A minibinder against a transposase helix-turn-helix protein

The target is a transposase putative helix-turn-helix domain-containing protein from Actinomycetes, possibly a single domain of it. Its site is mostly helical, with aromatic and aliphatic side chains interspersed with polar and positively charged ones.

Target sequence: MRTAYKVRVYPTAEQAAVLNRTFGCVRLVWNTVLAWRQARYRVEGVTTSYAQTDRYLTELKRDGGHDFLYEVSSVPLQQTLRHQHTAFVKDPQPAPSGA

Starting binder: MTRKEVLELGIKETEAKKDVVFGQISTIDDAMDEVKAMKKSGEMSDEVADKTRDTLFDIKMALMQKSFNALMPFIFNEILLAN

Structure prediction before any mutation:
Amino acid sequence: MRTAYKVRVYPTAEQAAVLNRTFGCVRLVWNTVLAWRQARYRVEGVTTSYAQTDRYLTELKRDGGHDFLYEVSSVPLQQTLRHQHTAFVKDPQPAPSGA
Amino acid sequence: MTRKEVLELGIKETEAKKDVVFGQISTIDDAMDEVKAMKKSGEMSDEVADKTRDTLFDIKMALMQKSFNALMPFIFNEILLAN
């Protein structure tokens, strides 16, 4: 066995740059949406749904201060919100078209 | 080990860590459900129940921030495996 197999599991510099940008965006989306959900709960008494967080993400992308969110795949952003929703609600309602 | 095998092992390890923190959040949710039941039954006053719920919700939010640190490596491995 050779160590070459182990080296292939680590990202290249180009892959790492894409991943770093993606993780920066994922962290921002998690923090921003969670703060918004907390505010909705505190101010309005509302437990926000996944669909509401997905819509809020769309609005963040249209905000002139968040244009960099268009530079990364939406898949990890949406996956992050699905995981957040699972943690946020005890019994999340399944989406008809998938989560 | 192959790249796929290493990533699949990483997913299992990071998922286990994520599940621990998600389990802690679930415990807080159970406590919030109990407070809700006690408010409904009259065993806890509306004022005390509301204050207790708000405190539990703050703890939940802190745990959700902690869970992101466990979740990020899991998402990292999922992205790498998909590509």
């Amino acid at each position: 066995m050779r160590t070459a197999y182990k080296v292939r599991v680590y990202p290249t510099a180009e892959q790492a740059a894409v991943l770093n940008r993606t993780f920066g965006c994922v962290r921002l989306v998690w923090n921003t949406v969670l703060a918004w959900r907390q505010a909705r709960y505190r101010v309005e008494g509302v437990t926000t749904s996944y669909a509401q967080t997905d819509r809020y993400l769309t609005e963040l992308k249209r905000d002139g201060g968040h244009d960099f969110l268009y530079e990364v795949s939406s898949v990890p952003l949406q996956q992050t919100l699905r995981h957040q929703h699972t943690a946020f609600v005890k019994d999340p309602q399944p989406a008809p078209s998938g989560a | 080990m192959t790249r796929k095998e290493v990533l699949e092992l990483g997913i299992k390890e990071t998922e286990a860590k994520k599940d621990v923190v998600f389990g802690q959040i679930s415990t807080i949710d159970d406590a919030m459900d109990e407070v809700k039941a006690m408010k409904k039954s009259g065993e806890m006053s509306d004022e005390v129940a509301d204050k207790t719920r708000d405190t539990l919700f703050d703890i939940k939010m802190a745990l959700m921030q902690k869970s992101f640190n466990a979740l990020m490596p899991f998402i990292f491995n999922e992205i790498l495996l998909a590509n």

The binder engages mainly through its second helix, where F57, M61, M64 and F68 together cover target W30, L34 and F88. Binder D58 pairs with target R42, while D30 and D33 on the first helix pair with target K90. All structures and outcomes here are computed rather than measured, and real binding may differ. Each step mutates the template, meaning the best binder so far, and is compared with it.

1. R53F, A62K and L80M, all in the second helix, are together predicted to be beneficial. F53 trades a hydrogen bond to target Y41 for contact between aromatic side chains. M80 reaches target P11 and Q15 where leucine met L19, and position 62 has no lasting partner before or after. No single mutation can be credited, and all three enter the template.

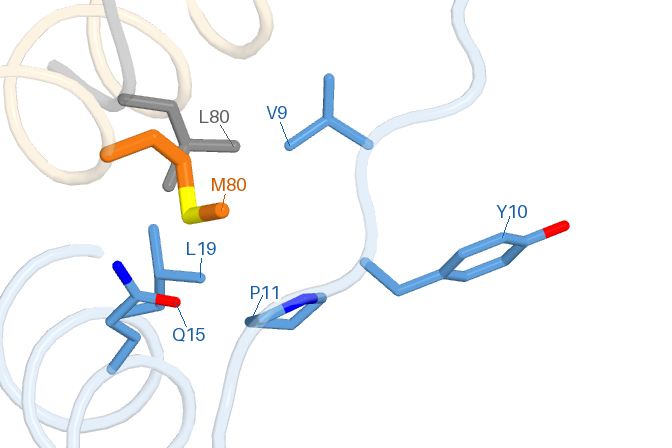
L80M, with the old side chain in gray, the new one in orange and target V9, Y10, P11, Q15 and L19 in blue. The close-ups each come from a single predicted structure, whose polar contacts are dashed; the text counts only contacts that most of the models share.

2. With M64T, the design is expected to be a weaker binder. Midway along the second helix, methionine spans target W30, L34, Q84, A87 and F88. Threonine loses target Q84 and F88, suggesting that its short, branched shape fills this space less well. The template keeps methionine.

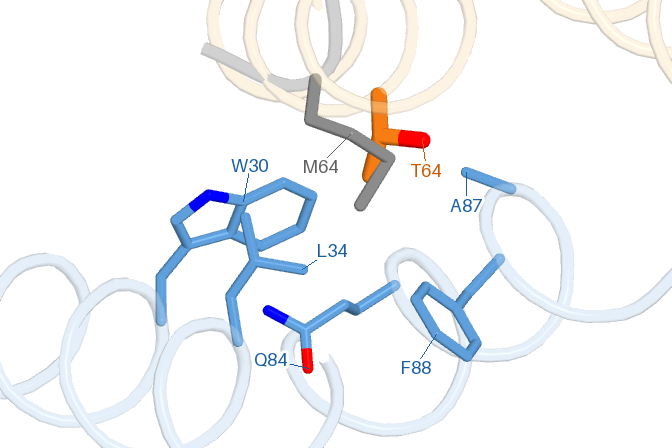
M64T among target W30, L34, Q84, A87 and F88.

3. K12L has a strongly negative predicted effect and is discarded. Neither side chain at this first-helix position steadily touches the target. Binder R3 loses contact with target V9, but the contacts do not explain so large a decline.

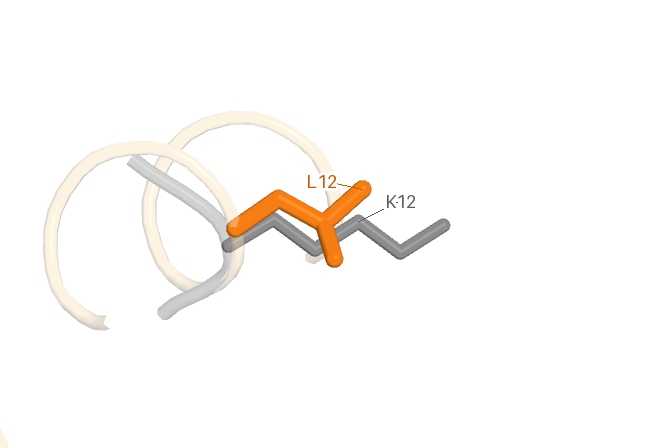
K12L, with the old binder laid onto the new pose and no target residue near enough to draw.

4. I79Y ranks better and joins the template. Near the end of the second helix, tyrosine preserves the contacts with target V18 and L19 and exchanges T22 for Q15. Its broad ring and polar tip may suit this border between nonpolar and polar surface. The backbone of binder N83 also gains a hydrogen bond to target Q15.

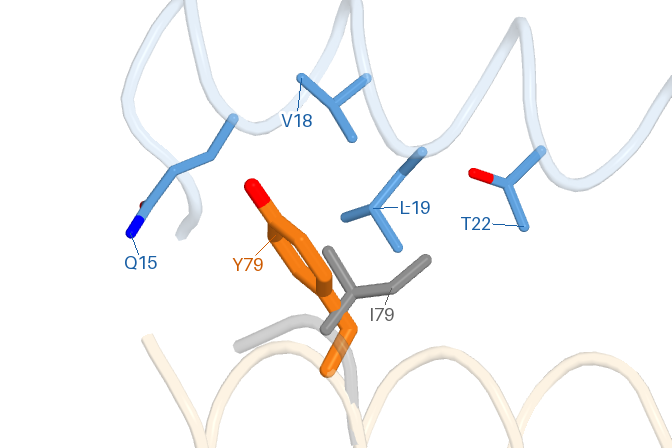
I79Y beside target Q15, V18, L19 and T22.

5. With F68I, L71M and I75E, the modelled interface deteriorates, and the template stands. Each of these second-helix positions loses partners: 68 gives up target V26 and R27, 71 gives up target T80, and 75 gives up target V26 and P76. Removing a ring and placing a charge against nonpolar surface are plausible costs, though their shares cannot be separated.

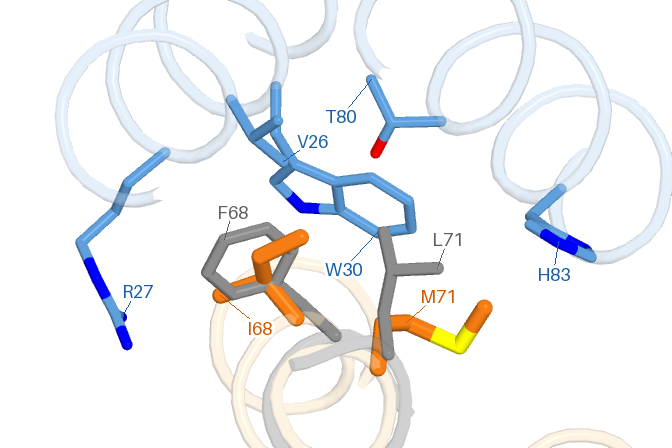
F68I and L71M with target V26, R27, W30, T80 and H83.

6. F22G is predicted to be neutral and is not adopted. Phenylalanine reaches from the first helix to target H83, T86 and A87, and glycine gives up all of these, while binder L71 gains contact with target W30. The ring apparently contributes less than its contacts suggest.

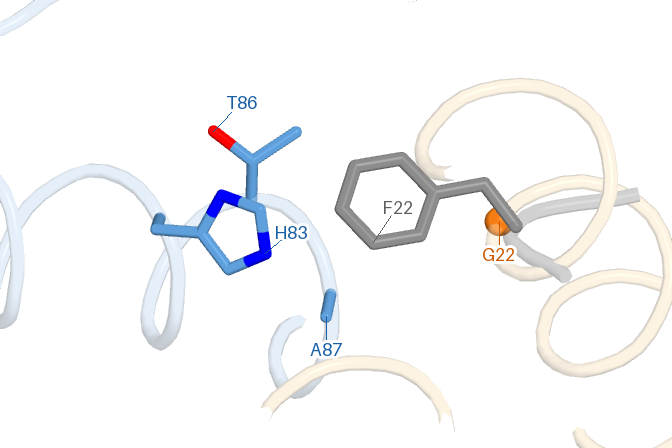
F22G opposite target H83, T86 and A87.

7. M64F is expected to give a much weaker binder and is set aside. The ring retains target W30, A87 and F88 but loses L34. Binder M61 also parts from target F88, and the salt bridge from binder D33 to target K90 breaks. Taken with step 2, this suggests that the flexible, unbranched methionine fits where neither a shorter nor a bulkier side chain does as well.

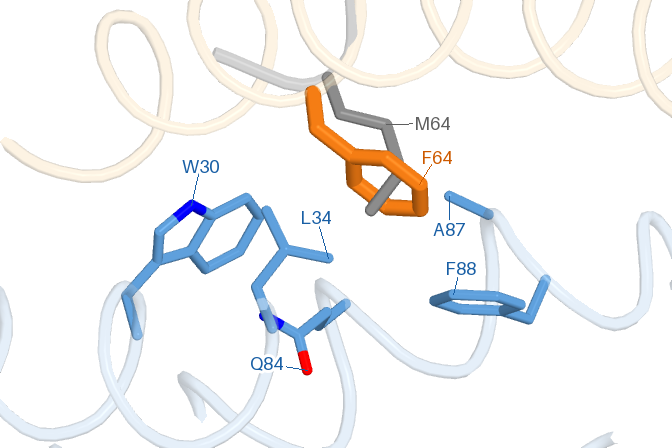
M64F among target W30, L34, Q84, A87 and F88.

8. For N77L the predicted effect is positive, and leucine is carried forward. This position, late in the second helix, has no stable target contact in either form. Far along the chain, binder R3 moves from target V9 to R8 and hydrogen-bonds to its backbone. Leucine favors helices more than asparagine does, so the benefit may be indirect.

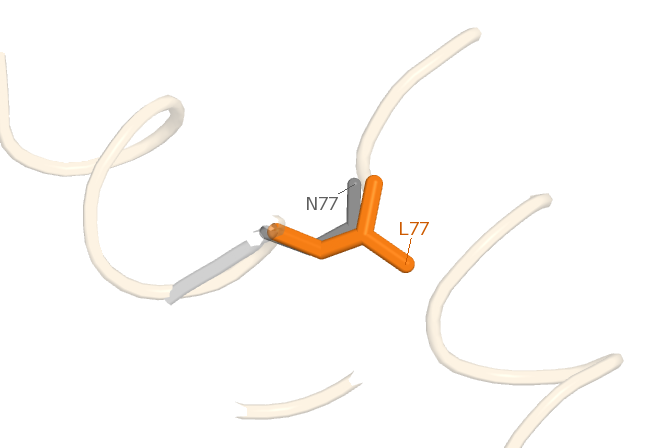
N77L, with no target residue close enough to show.

9. G23E, M32I and F74L together rank about level with the template, which is retained. In the first helix, position 23 stays clear of the target and position 32 loses a marginal contact with target Y41. In the second, either side chain at 74 only grazes target Q79. New hydrogen bonds from binder K36 and E78 to target Y41 and Q79, respectively, bring no net gain.

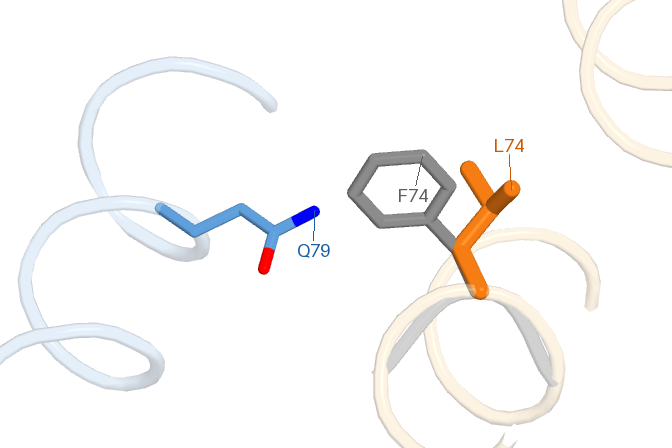
F74L near target Q79.

10. K60Y is predicted to be strongly deleterious, so lysine stays. From the second helix, lysine both lies against target F88 and hydrogen-bonds to its backbone. Tyrosine keeps the contact but not the bond. Binder F57 also loses target Y41 and F88, and binder D58 its salt bridge to target R42, suggesting that the slender lysine helps seat this whole stretch.

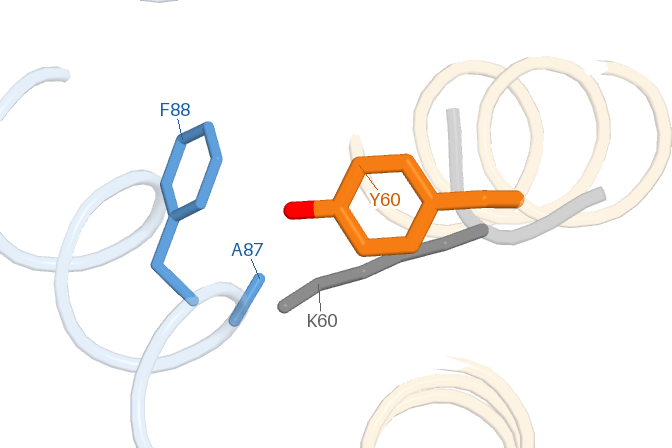
K60Y beside target A87 and F88.

11. With M32I alone, the modelled interface is about as good as before, and the template is unchanged. As in step 9, the glancing contact with target Y41 disappears and binder K36 hydrogen-bonds to that tyrosine. This peripheral methionine seems to matter little.

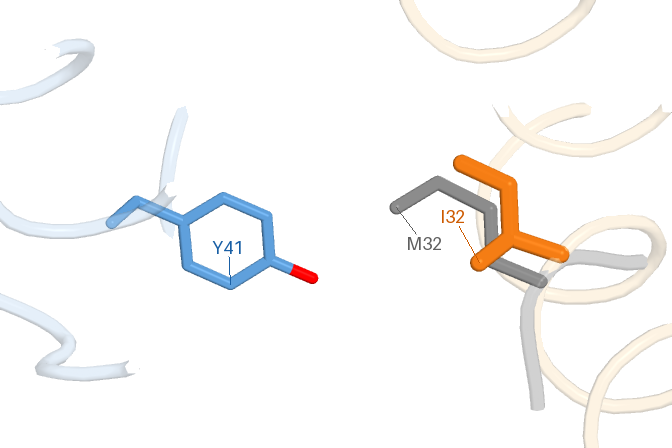
M32I near target Y41.

12. The combination of R3E, F53R and Y79I ranks worse and is dropped. E3 loses the hydrogen bond to the backbone of target R8, R53 still rests against target Y41, and I79 leaves target Q15 and V18 for T22, F23 and V26. Losing tyrosine may contribute, in line with step 4, but the binder also shifts on the target and the cause is not isolated.

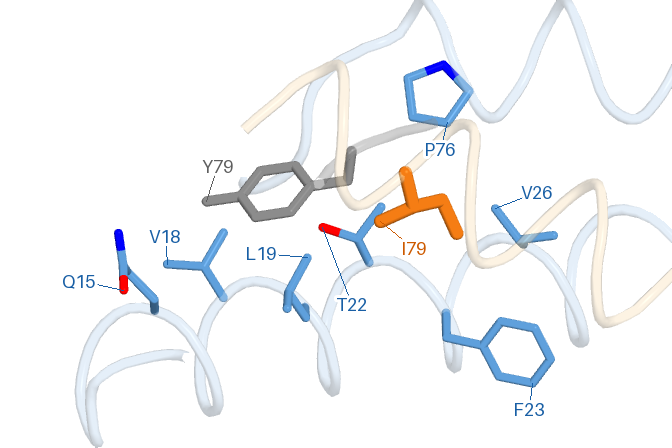
Y79I with target Q15, V18, L19, T22, F23, V26 and P76.

13. M38K has essentially no predicted effect and is not kept. Neither residue at this first-helix position holds a target contact, and the added charge appears to be tolerated.

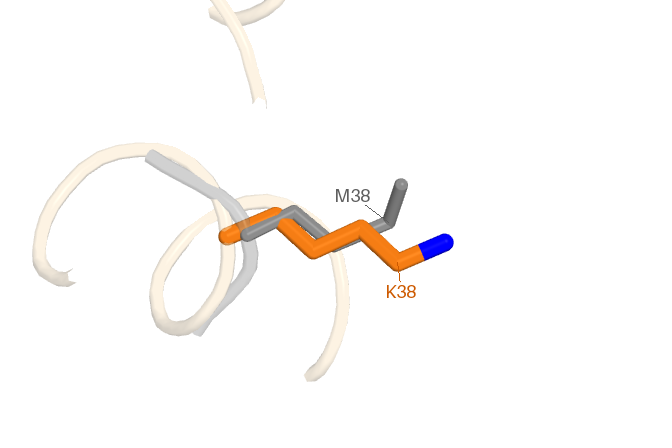
M38K, with no target residue near enough to draw.

14. With K51I, Q65D and A70L, the design is expected to bind about as well as the template, which remains in place. Of these second-helix positions, 51 and 70 have no persistent partners, while 65 goes from brushing target W30 and N31 to brushing W30 and L34. Such light involvement probably explains the tolerance.

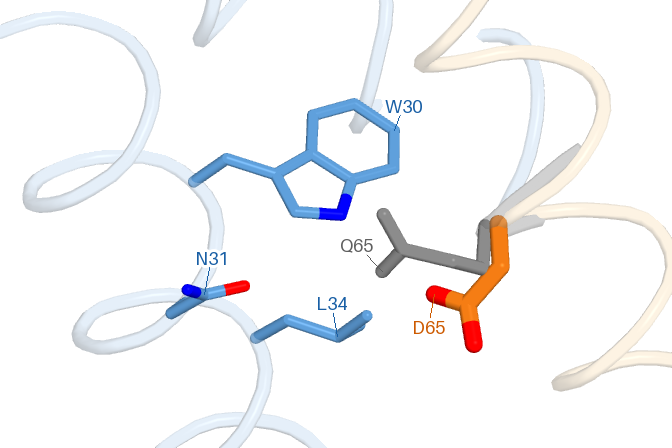
Q65D beside target W30, N31 and L34.

15. After R3K, D29L and Y79I, the modelled interface deteriorates sharply, and none is retained. K3 lacks the hydrogen bond to target R8. L29 adds contacts with target F88 and V89 but removes a negative charge beside target K90. I79 abandons target Q15, V18 and L19 for P76, and the binder as a whole sits differently. Any of these changes could contribute.

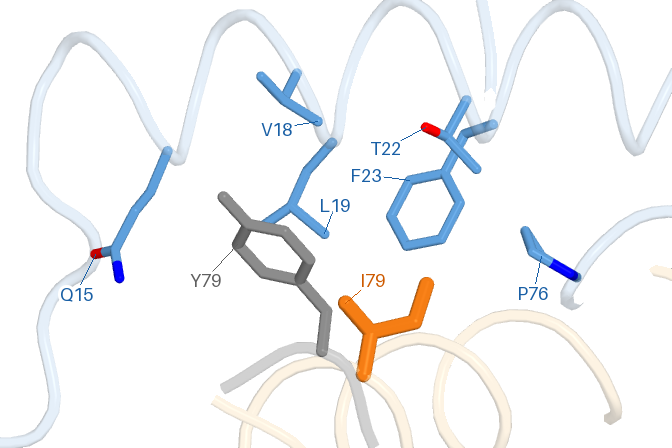
Y79I with target Q15, V18, L19, T22, F23 and P76.

16. A16E is neutral in the prediction and is left out. Like alanine, glutamate at this first-helix position finds no lasting target partner, so its charge probably has little bearing on the interface.

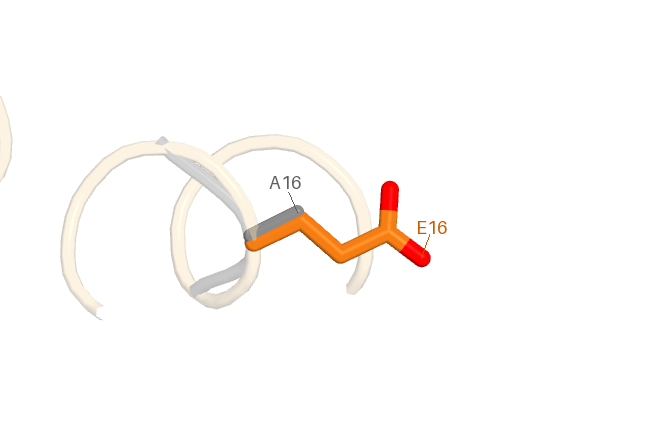
A16E, with no target residue close enough to show.

The best design is the template from step 8, carrying R53F, A62K, N77L, I79Y and L80M. It ranks far better than the starting binder, and its interface is predicted with confidence.

Final binder: MTRKEVLELGIKETEAKKDVVFGQISTIDDAMDEVKAMKKSGEMSDEVADKTFDTLFDIKMKLMQKSFNALMPFIFLEYMLAN

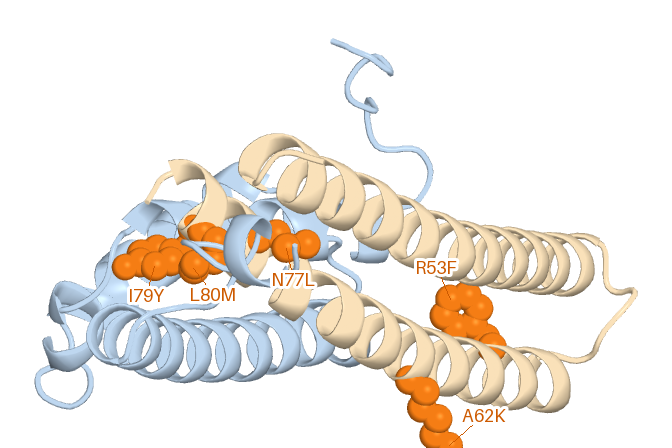
The final complex, with the target in pale blue, the binder in pale orange and side chains that differ from the start as orange spheres.

The predictions favor a largely hydrophobic face along the binder's second helix. Its best-supported requirements are a flexible methionine at 64, among target W30, L34 and F88, and a lysine at 60 that bonds to the backbone of target F88. Tyrosine is preferred to isoleucine at 79, against target Q15, V18 and L19. Binder F68, L71 and I75 are supported only as a group, as are F53, K62 and M80, while L77 helps without a steady contact.

Around this face, the favored design keeps acidic side chains beside target R42 and K90, and binder R3 at target R8, although none of these is tested alone. The predictions argue against threonine or phenylalanine at 64, tyrosine at 60, and the combined changes at 68, 71 and 75. Positions with little target contact mostly tolerate mutation, but leucine at 12 is strongly disfavored, so lack of contact does not guarantee a harmless change.